Researcher: The target is the pyrin domain-containing protein from Xenopus tropicalis.

Target sequence: MGKTTWDALVLTLGNLPPEKFIMFKGKLNNFNVPGINRVTRSELEGKSVIDVADLLIRRYTKAKGIQVTLMVLAEIGEREACEELREALKGVEDYNEPMETADSMR

Starting nanobody, numbered sequentially along the chain: QVQLQESGGGLVQPGGSLRLSCAASGFTYSIPDMGWFRQAPGKEREFVAASLTITGKTNYADSVKGRFTISTDNAKNTVYLQMNSLNSGDTAVYYCAARVWDYSSSNPNGYVPYWGQGTQVTVSS

Here is the predicted structure of the unmutated complex.
């Protein structure tokens, strides 16, 4: 189990069956978050689990990258992978999106 | 439809304890982060405690650390605030707070906040 958000993503996505990882990339390509540029097919074509984990963090930041990953995994029917990601994140110290600021409560 | 319902407020003596509960319903796709805020008369609403659902990490305001404990019961979609060693500075309306990440939201941070109606906690001298 990794100690970073990146490690958790790599572990979880790396445990997907190959056909599910392909579905994950396809769904991610069609995933829209207001204010963030959509991940294009050219950015995903031929990309490894490691490349996709890097992209998720770079595009969305750590916290939002995790949320996007959980939602995409759920949409492709990978409920067990979602649970595994949540479990992996319990030991992660670089994942932080605090609630105490008023911005996330507006 | 999302609803947050607080309970457990009341009158308590200094040094006493109280346990607040907040039952959450209507969250279908995302498990919310849950927390507590409070507002004393004439003051701004202030953060008390939060539990982040994904990591289970808890955070507390400095003024309550060591005295208050936030916990969750996932089977009941309920968050609790155990308040010990209460003093007059803890007198306030306590609000249950939730936030969900919603990728379709127009909010720039991607979160949709929800607030309870509040429950009064009074620490009488």
């Amino acid at each position: 189990m990794g100690k970073t958000t990146w490690d958790a993503l790599v572990l979880t996505l790396g445990n997907l069956p190959p056909e599910k990882f392909i579905m994950f990339k396809g769904k991610l390509n069609n995933f829209n978050v207001p204010g963030i540029n959509r991940v294009t097919r050219s950015e995903l074509e031929g990309k490894s689990v490691i490349d996709v984990a890097d992209l998720l963090i770079r595009r969305y930041t750590k916290a939002k990258g995790i949320q996007v990953t959980l939602m995409v995994l759920a949409e492709i029917g990978e409920r067990e992978a979602c649970e595994e990601l949540r479990e992996a994140l319990k030991g992660v110290e670089d994942y932080n999106e605090p609630m105490e600021t008023a911005d996330s409560m507006r | 439809q999302v609803q947050l319902q607080e309970s457990g407020g009341g009158l308590v003596q200094p040094g006493g304890s109280l346990r607040l509960s907040c039952a959450a319903s209507g969250f279908t796709y995302s498990i919310p982060d849950m927390g507590w805020f409070r507002q004393a008369p004439g003051k701004e609403r202030e953060f008390v405690a939060a539990s982040l659902t994904i990591t289970g990490k808890t955070n507390y305001a400095d003024s309550v650390k060591g005295r208050f404990t936030i916990s969750t019961d996932n089977a009941k979609n309920t968050v609790y605030l155990q308040m010990n060693s209460l003093n007059s500075g803890d007198t306030a309306v306590y609000y249950c707070a939730a936030r969900v990440w919603d990728y379709s939201s127009s909010n720039p941070n991607g979160y949709v906040p929800y607030w309870g109606q509040g429950t009064q906690v009074t620490v009488s001298s």

Modeller: All structures and changes in binding here are computed predictions, and none has been checked by measurement.

Researcher: The first round is L52->T + A98->I + P113->D. What happens?

Modeller: The design is predicted to bind far better and becomes the running best. The starting nanobody has no reliable placement on the target. Now T52 in CDR2 hydrogen-bonds to target E97 and rests against E100, while in CDR3, I98 grazes target M99 and D113 meets target M105. The edits arrive together, so none can take the credit alone.

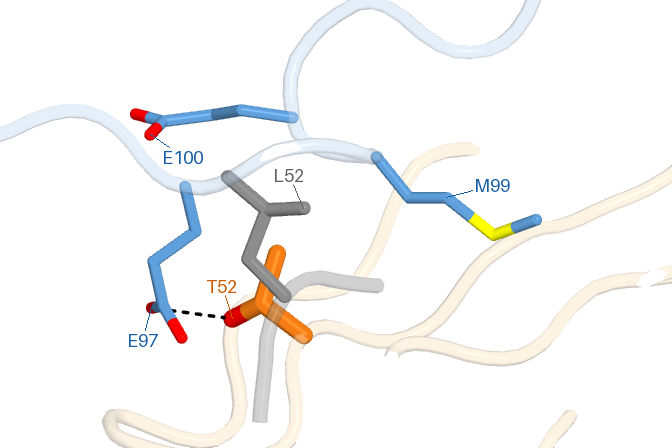
L52->T beside target E97, M99 and E100, with the old side chain gray, the new one orange and target residues blue. These views use one predicted model apiece and draw its polar contacts as dashes; the text goes by what most predictions agree on, which may be fewer bonds.

Researcher: What about D113->Y?

Modeller: Predicted binding is far worse. The tyrosine trades target M105 for M99 and S104, and the pose shifts. New contacts form elsewhere, but binder D33 loses target P98 and its hydrogen bond to the M99 backbone. The ring may be too bulky for the earlier arrangement.

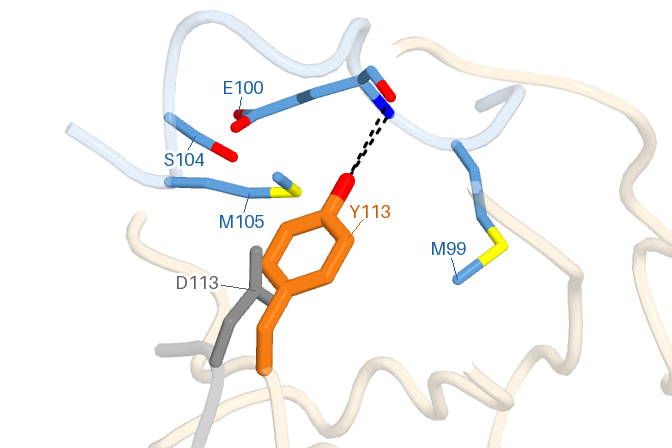
D113->Y with target M99, S104 and M105.

Researcher: And P108->W, also in CDR3?

Modeller: It is predicted to bind far worse. The backbone of P108 hydrogen-bonds to target K64, whereas the variant has no dependable pose. Proline may hold the loop in a shape that a large tryptophan cannot keep.

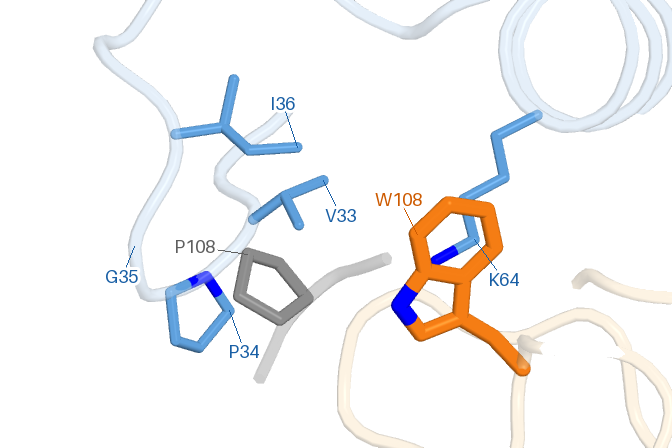
P108->W laid onto the earlier pose, near target V33, I36 and K64.

Researcher: How does T52->N fare?

Modeller: Far worse, by the prediction. Threonine bonds to target E97 and touches E100, but with asparagine the nanobody cannot be placed with confidence. Both are polar, so threonine's compact, branched shape or the position of its hydroxyl may matter in this design.

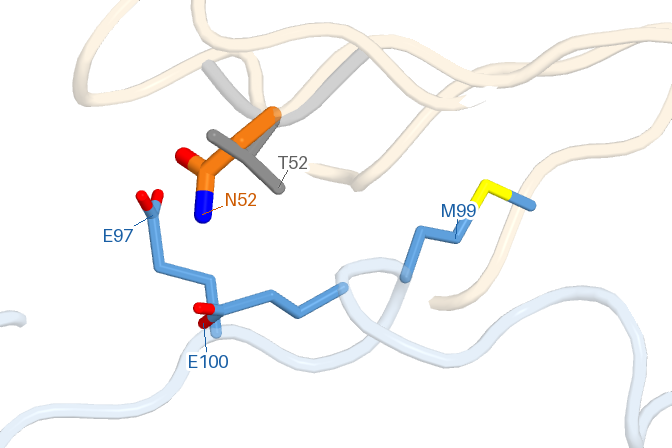
T52->N overlaid on the earlier pose, with target E97, M99 and E100.

Researcher: What does T55->D do, further along CDR2?

Modeller: This variant is expected to bind far worse. T55 lies against target L89, K90 and Y95, and hydrogen-bonds to E97 through both backbone and side chain. With aspartate, no clear pose emerges. A likely reason is that a hydrogen-bond donor gives way to a negative charge beside that glutamate.

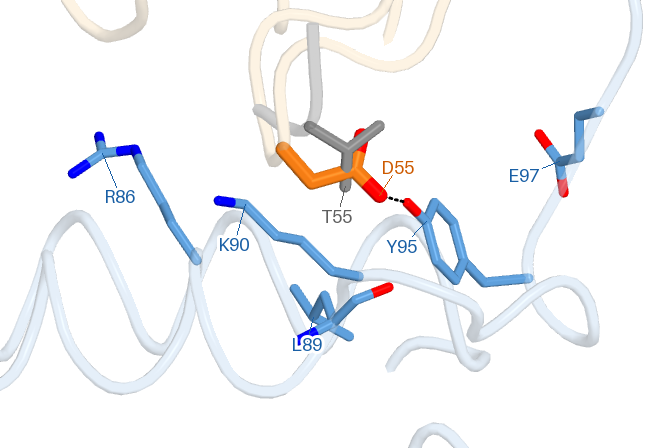
T55->D among target L89, K90, Y95 and E97.

Researcher: Next is A97->T + S104->G + Y111->L, all in CDR3.

Modeller: Together they are predicted to bind worse. Binder A97 brushes target M99 and M105, while T97 keeps no stable contact, and binder position 104 has none before or after. L111 retains the tyrosine's contact with target P98 but loses K64. Binder R99 also loses its bond to the target P98 backbone, and binder D113 leaves target M105. This round cannot separate the edits' effects.

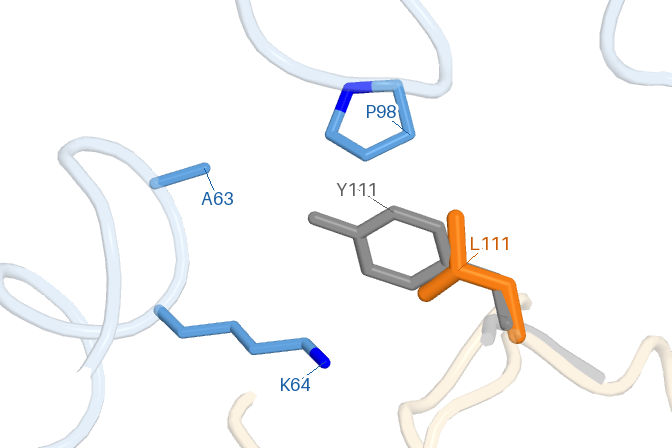
Y111->L with target A63, K64 and P98.

Researcher: Back in CDR2, what comes of T52->K?

Modeller: Modelled binding is far worse. The threonine that bonds to target E97 is gone, and no trustworthy pose remains. Lysine might seem to suit target E97 and E100, but opposite charge is apparently not enough in this design.

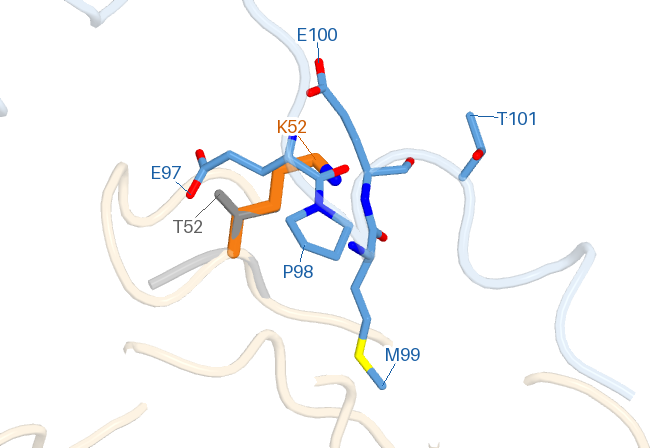
T52->K laid onto the earlier pose, beside target E97, M99 and E100.

Researcher: I98->A restores a starting residue. With what result?

Modeller: It is predicted to bind better, and the running best now carries just L52->T + P113->D. Isoleucine only skims target M99, and alanine only skims M99 and M105. The larger change is at binder W101, which leaves target V68 and gains A63, E97 and P98, although binder R99 loses its bond to the target P98 backbone. The smaller residue may let CDR3 settle more favorably.

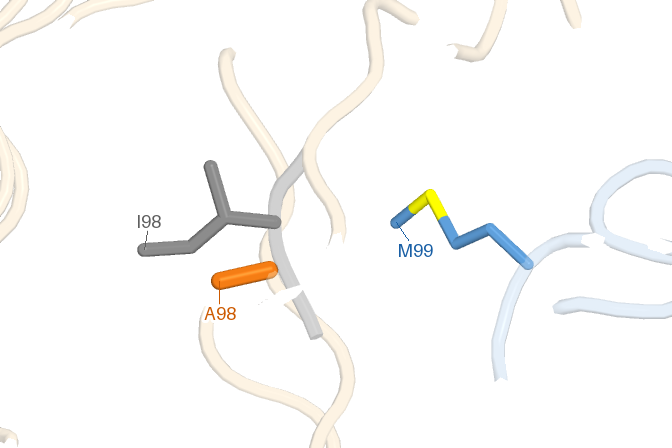
I98->A next to target M99.

Researcher: How about T52->K + Y103->W + Y111->F?

Modeller: Predicted binding is about the same, so the running best stays. K52 still touches target E97 and E100 but lacks threonine's hydrogen bond. In CDR3, W103 trades a hydrogen bond to target Q67 for packing against Q67 and V68, and F111 keeps target P98. Binder K57 gives up its salt bridge with target E100 and moves to K90. Lysine at 52 is thus tolerated in this setting, perhaps because gains and losses cancel.

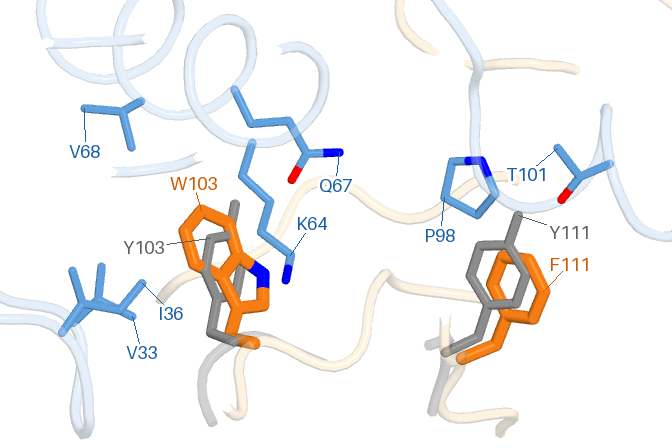
Y103->W and Y111->F with target V33, I36, K64, Q67, V68 and P98.

Researcher: What happens with Y29->E in CDR1?

Modeller: The prediction is for far worse binding. Y29 rests on target P34, and the glutamate variant finds no convincing pose. Aromatic rings stack well against proline, and a flexible, charged side chain probably cannot replace that surface.

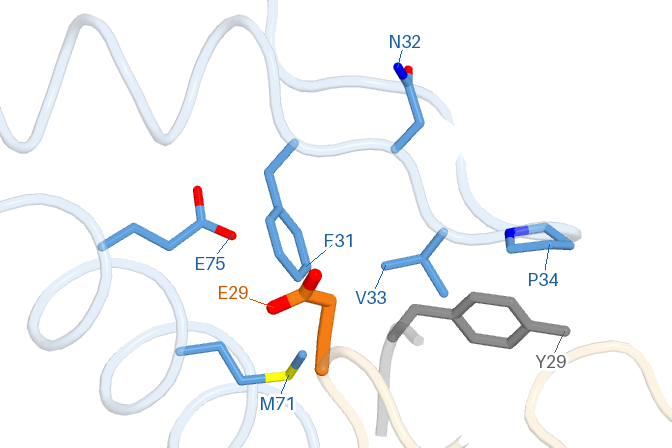
Y29->E overlaid on the earlier pose, near target V33, P34 and M71.

Researcher: And Y103->W by itself?

Modeller: That is predicted to bind better and joins the running best. Tyrosine contacts target V33, I36 and K64 and hydrogen-bonds to Q67. Tryptophan loses the bond but keeps the packing and extends it to Q67 and V68. Covering this largely nonpolar patch seems worth more than the bond. It also suggests that the accompanying edits masked this benefit earlier.

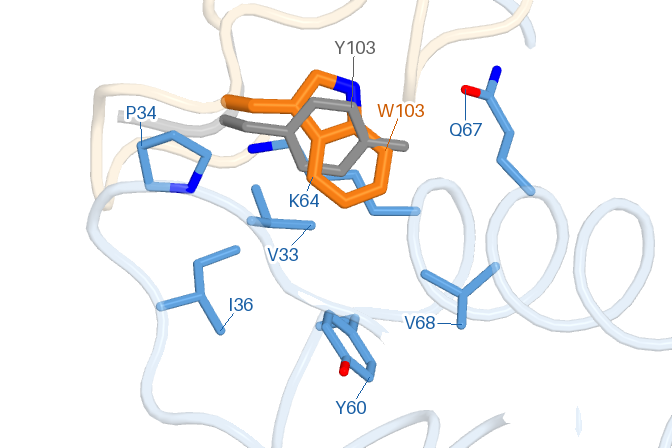
Y103->W against target V33, I36, K64, Q67 and V68.

Researcher: What is the effect of D33->Y in CDR1?

Modeller: Binding is computed to be far worse. D33 sits near the like charge of target E97, but it also touches P98 and M99 and hydrogen-bonds to the M99 backbone. Tyrosine reaches on to target A102 and M105 and loses that bond. Despite other new contacts, binder Y29 leaves target P34 and binder I31 leaves target Q67. The aspartate's bond may help position the whole loop.

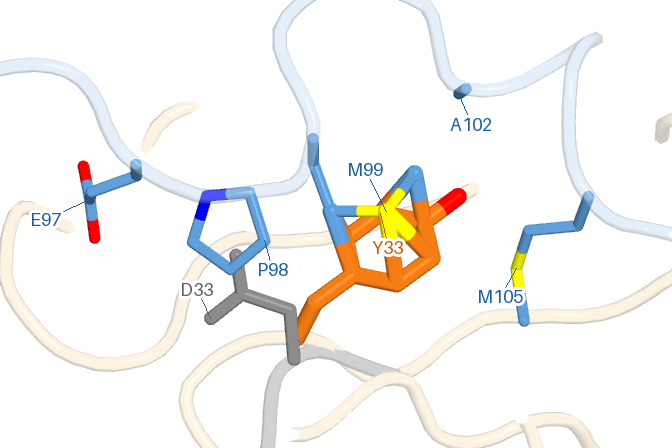
D33->Y with target E97, P98, M99, A102 and M105.

Researcher: What does Y111->L do alone?

Modeller: It leaves predicted binding essentially unchanged and is not kept. Leucine meets target P98 as tyrosine does, so the ring appears dispensable. That hints that A97->T or S104->G caused the earlier loss, though the surrounding design has since changed.

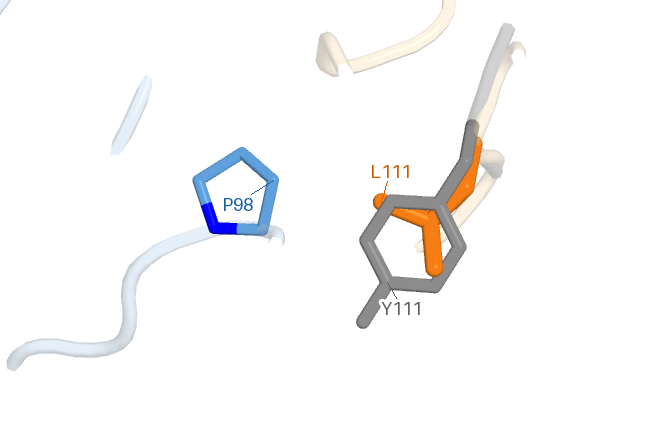
Y111->L beside target P98.

Researcher: How does W103->R turn out?

Modeller: It is predicted to bind far worse. Tryptophan spans target V33, I36, K64, Q67 and V68, and arginine retains only I36. It lacks the broad nonpolar face, and its positive charge may be unwelcome near target K64.

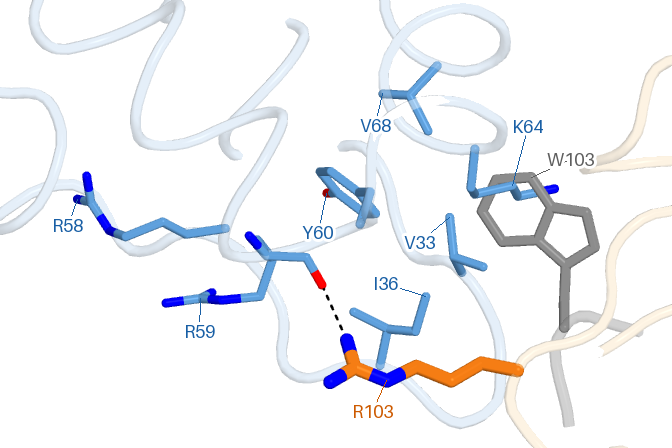
W103->R with target V33, I36, Y60, K64 and V68.

Researcher: And T53->L in CDR2?

Modeller: Expected binding is worse. Threonine has only a glancing contact with target E97, while the leucine variant makes a backbone hydrogen bond to target R86. These contacts do not explain the loss.

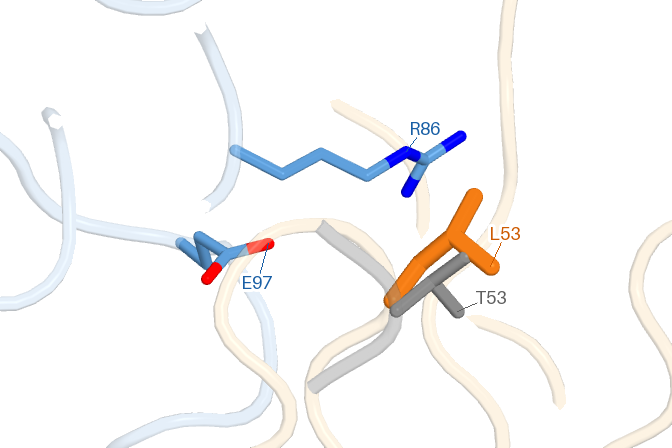
T53->L with target R86 and E97.

Researcher: What follows from N59->H + W101->N + W103->Y?

Modeller: The combination is predicted to bind far worse. In CDR2, H59 touches target P98 and E100 but lacks asparagine's bond to the E100 backbone. N101 makes a backbone bond to target Q67 in place of tryptophan's spread over A63, K64, N96, E97 and P98. Y103 reaches only target A63, and binder A97 loses target M105. Removing both tryptophans plausibly costs much of the packing, but each edit's share is unknown.

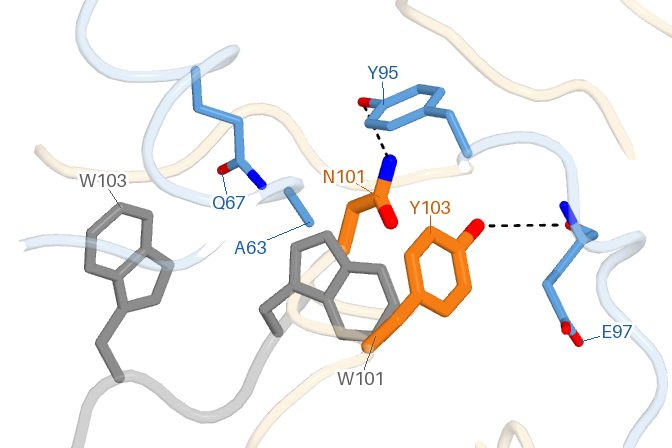
W103->Y and W101->N, with the old binder laid onto the new pose, near target A63, Q67, Y95 and E97.

Researcher: What about D113->G?

Modeller: Far worse binding is predicted. Aspartate's packing against target M105 gives way to a bond between the backbones. Binder F37 gains target T101 and A102, but binder Y29 loses target V33 and P34, and binder I31 loses its packing with target Q67. As with tyrosine here, the effect reaches CDR1, so aspartate may help set how the nanobody sits.

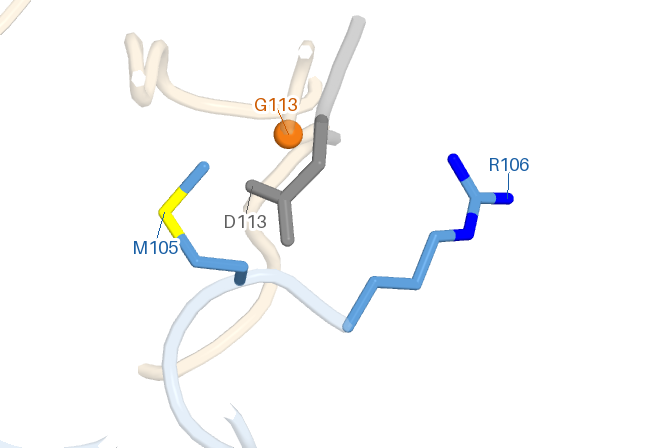
D113->G beside target M105 and R106.

Researcher: And G35->Y in CDR1?

Modeller: Modelled binding is far worse. Glycine hardly reaches target M99, whereas tyrosine presses against M99 and M105 and bonds to the E100 backbone. However, binder T52 loses its contact with target E100, binder K57 its salt bridge to that residue, and binder A97 its contact with target M105. The ring seems to displace more useful interactions than it adds.

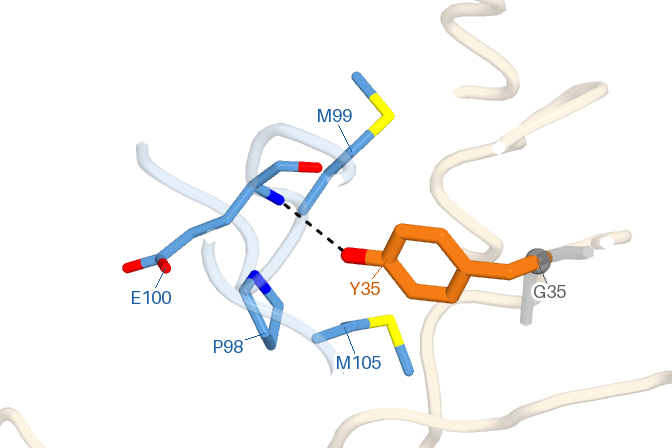
G35->Y with target P98, M99, E100 and M105.

Researcher: Which design is best overall?

Modeller: The one carrying L52->T + Y103->W + P113->D. It is predicted to bind far better than the start, with a confidently modelled interface.

Its sequence: QVQLQESGGGLVQPGGSLRLSCAASGFTYSIPDMGWFRQAPGKEREFVAASTTITGKTNYADSVKGRFTISTDNAKNTVYLQMNSLNSGDTAVYYCAARVWDWSSSNPNGYVDYWGQGTQVTVSS

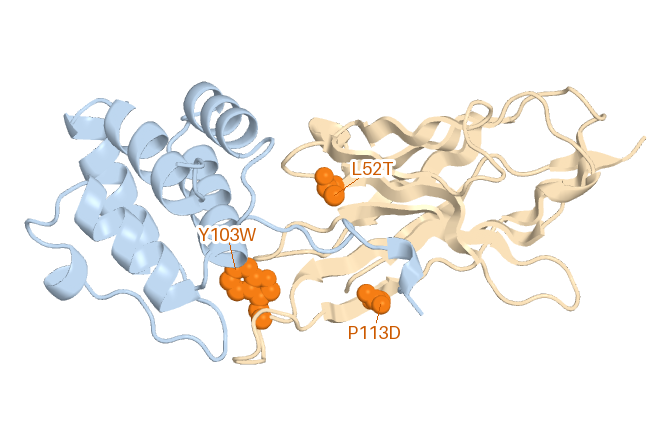
The final complex, with the target pale blue, the binder pale orange and the side chains that differ from the start as orange spheres.

Researcher: What does this target want from a binder?

Modeller: The predictions favor small, well-placed polar side chains along the target loop from E97 to E100. Binder T52 and T55 hydrogen-bond to target E97, binder D33 and N59 bond to the loop's backbone, and binder K57 pairs with target E100. Further along, target M105 meets binder D113, which is preferred over tyrosine or glycine, and the framework residues F37 and W115.

They also favor broad aromatic surfaces: binder W103 over target V33, I36 and the helix from K64 to V68, binder Y29 on target P34, and binder W101 between that helix and target P98, though W101 is never edited alone. Binder position 111 is more forgiving and accepts leucine.

The predictions disfavor added bulk at binder positions 33, 35, 53 and 98, negative charge at 29 or 55, arginine at 103 and tryptophan in place of P108. Asparagine or lysine at 52 fares badly as a lone edit. New contacts tend not to pay when they displace those already holding the loops against the target.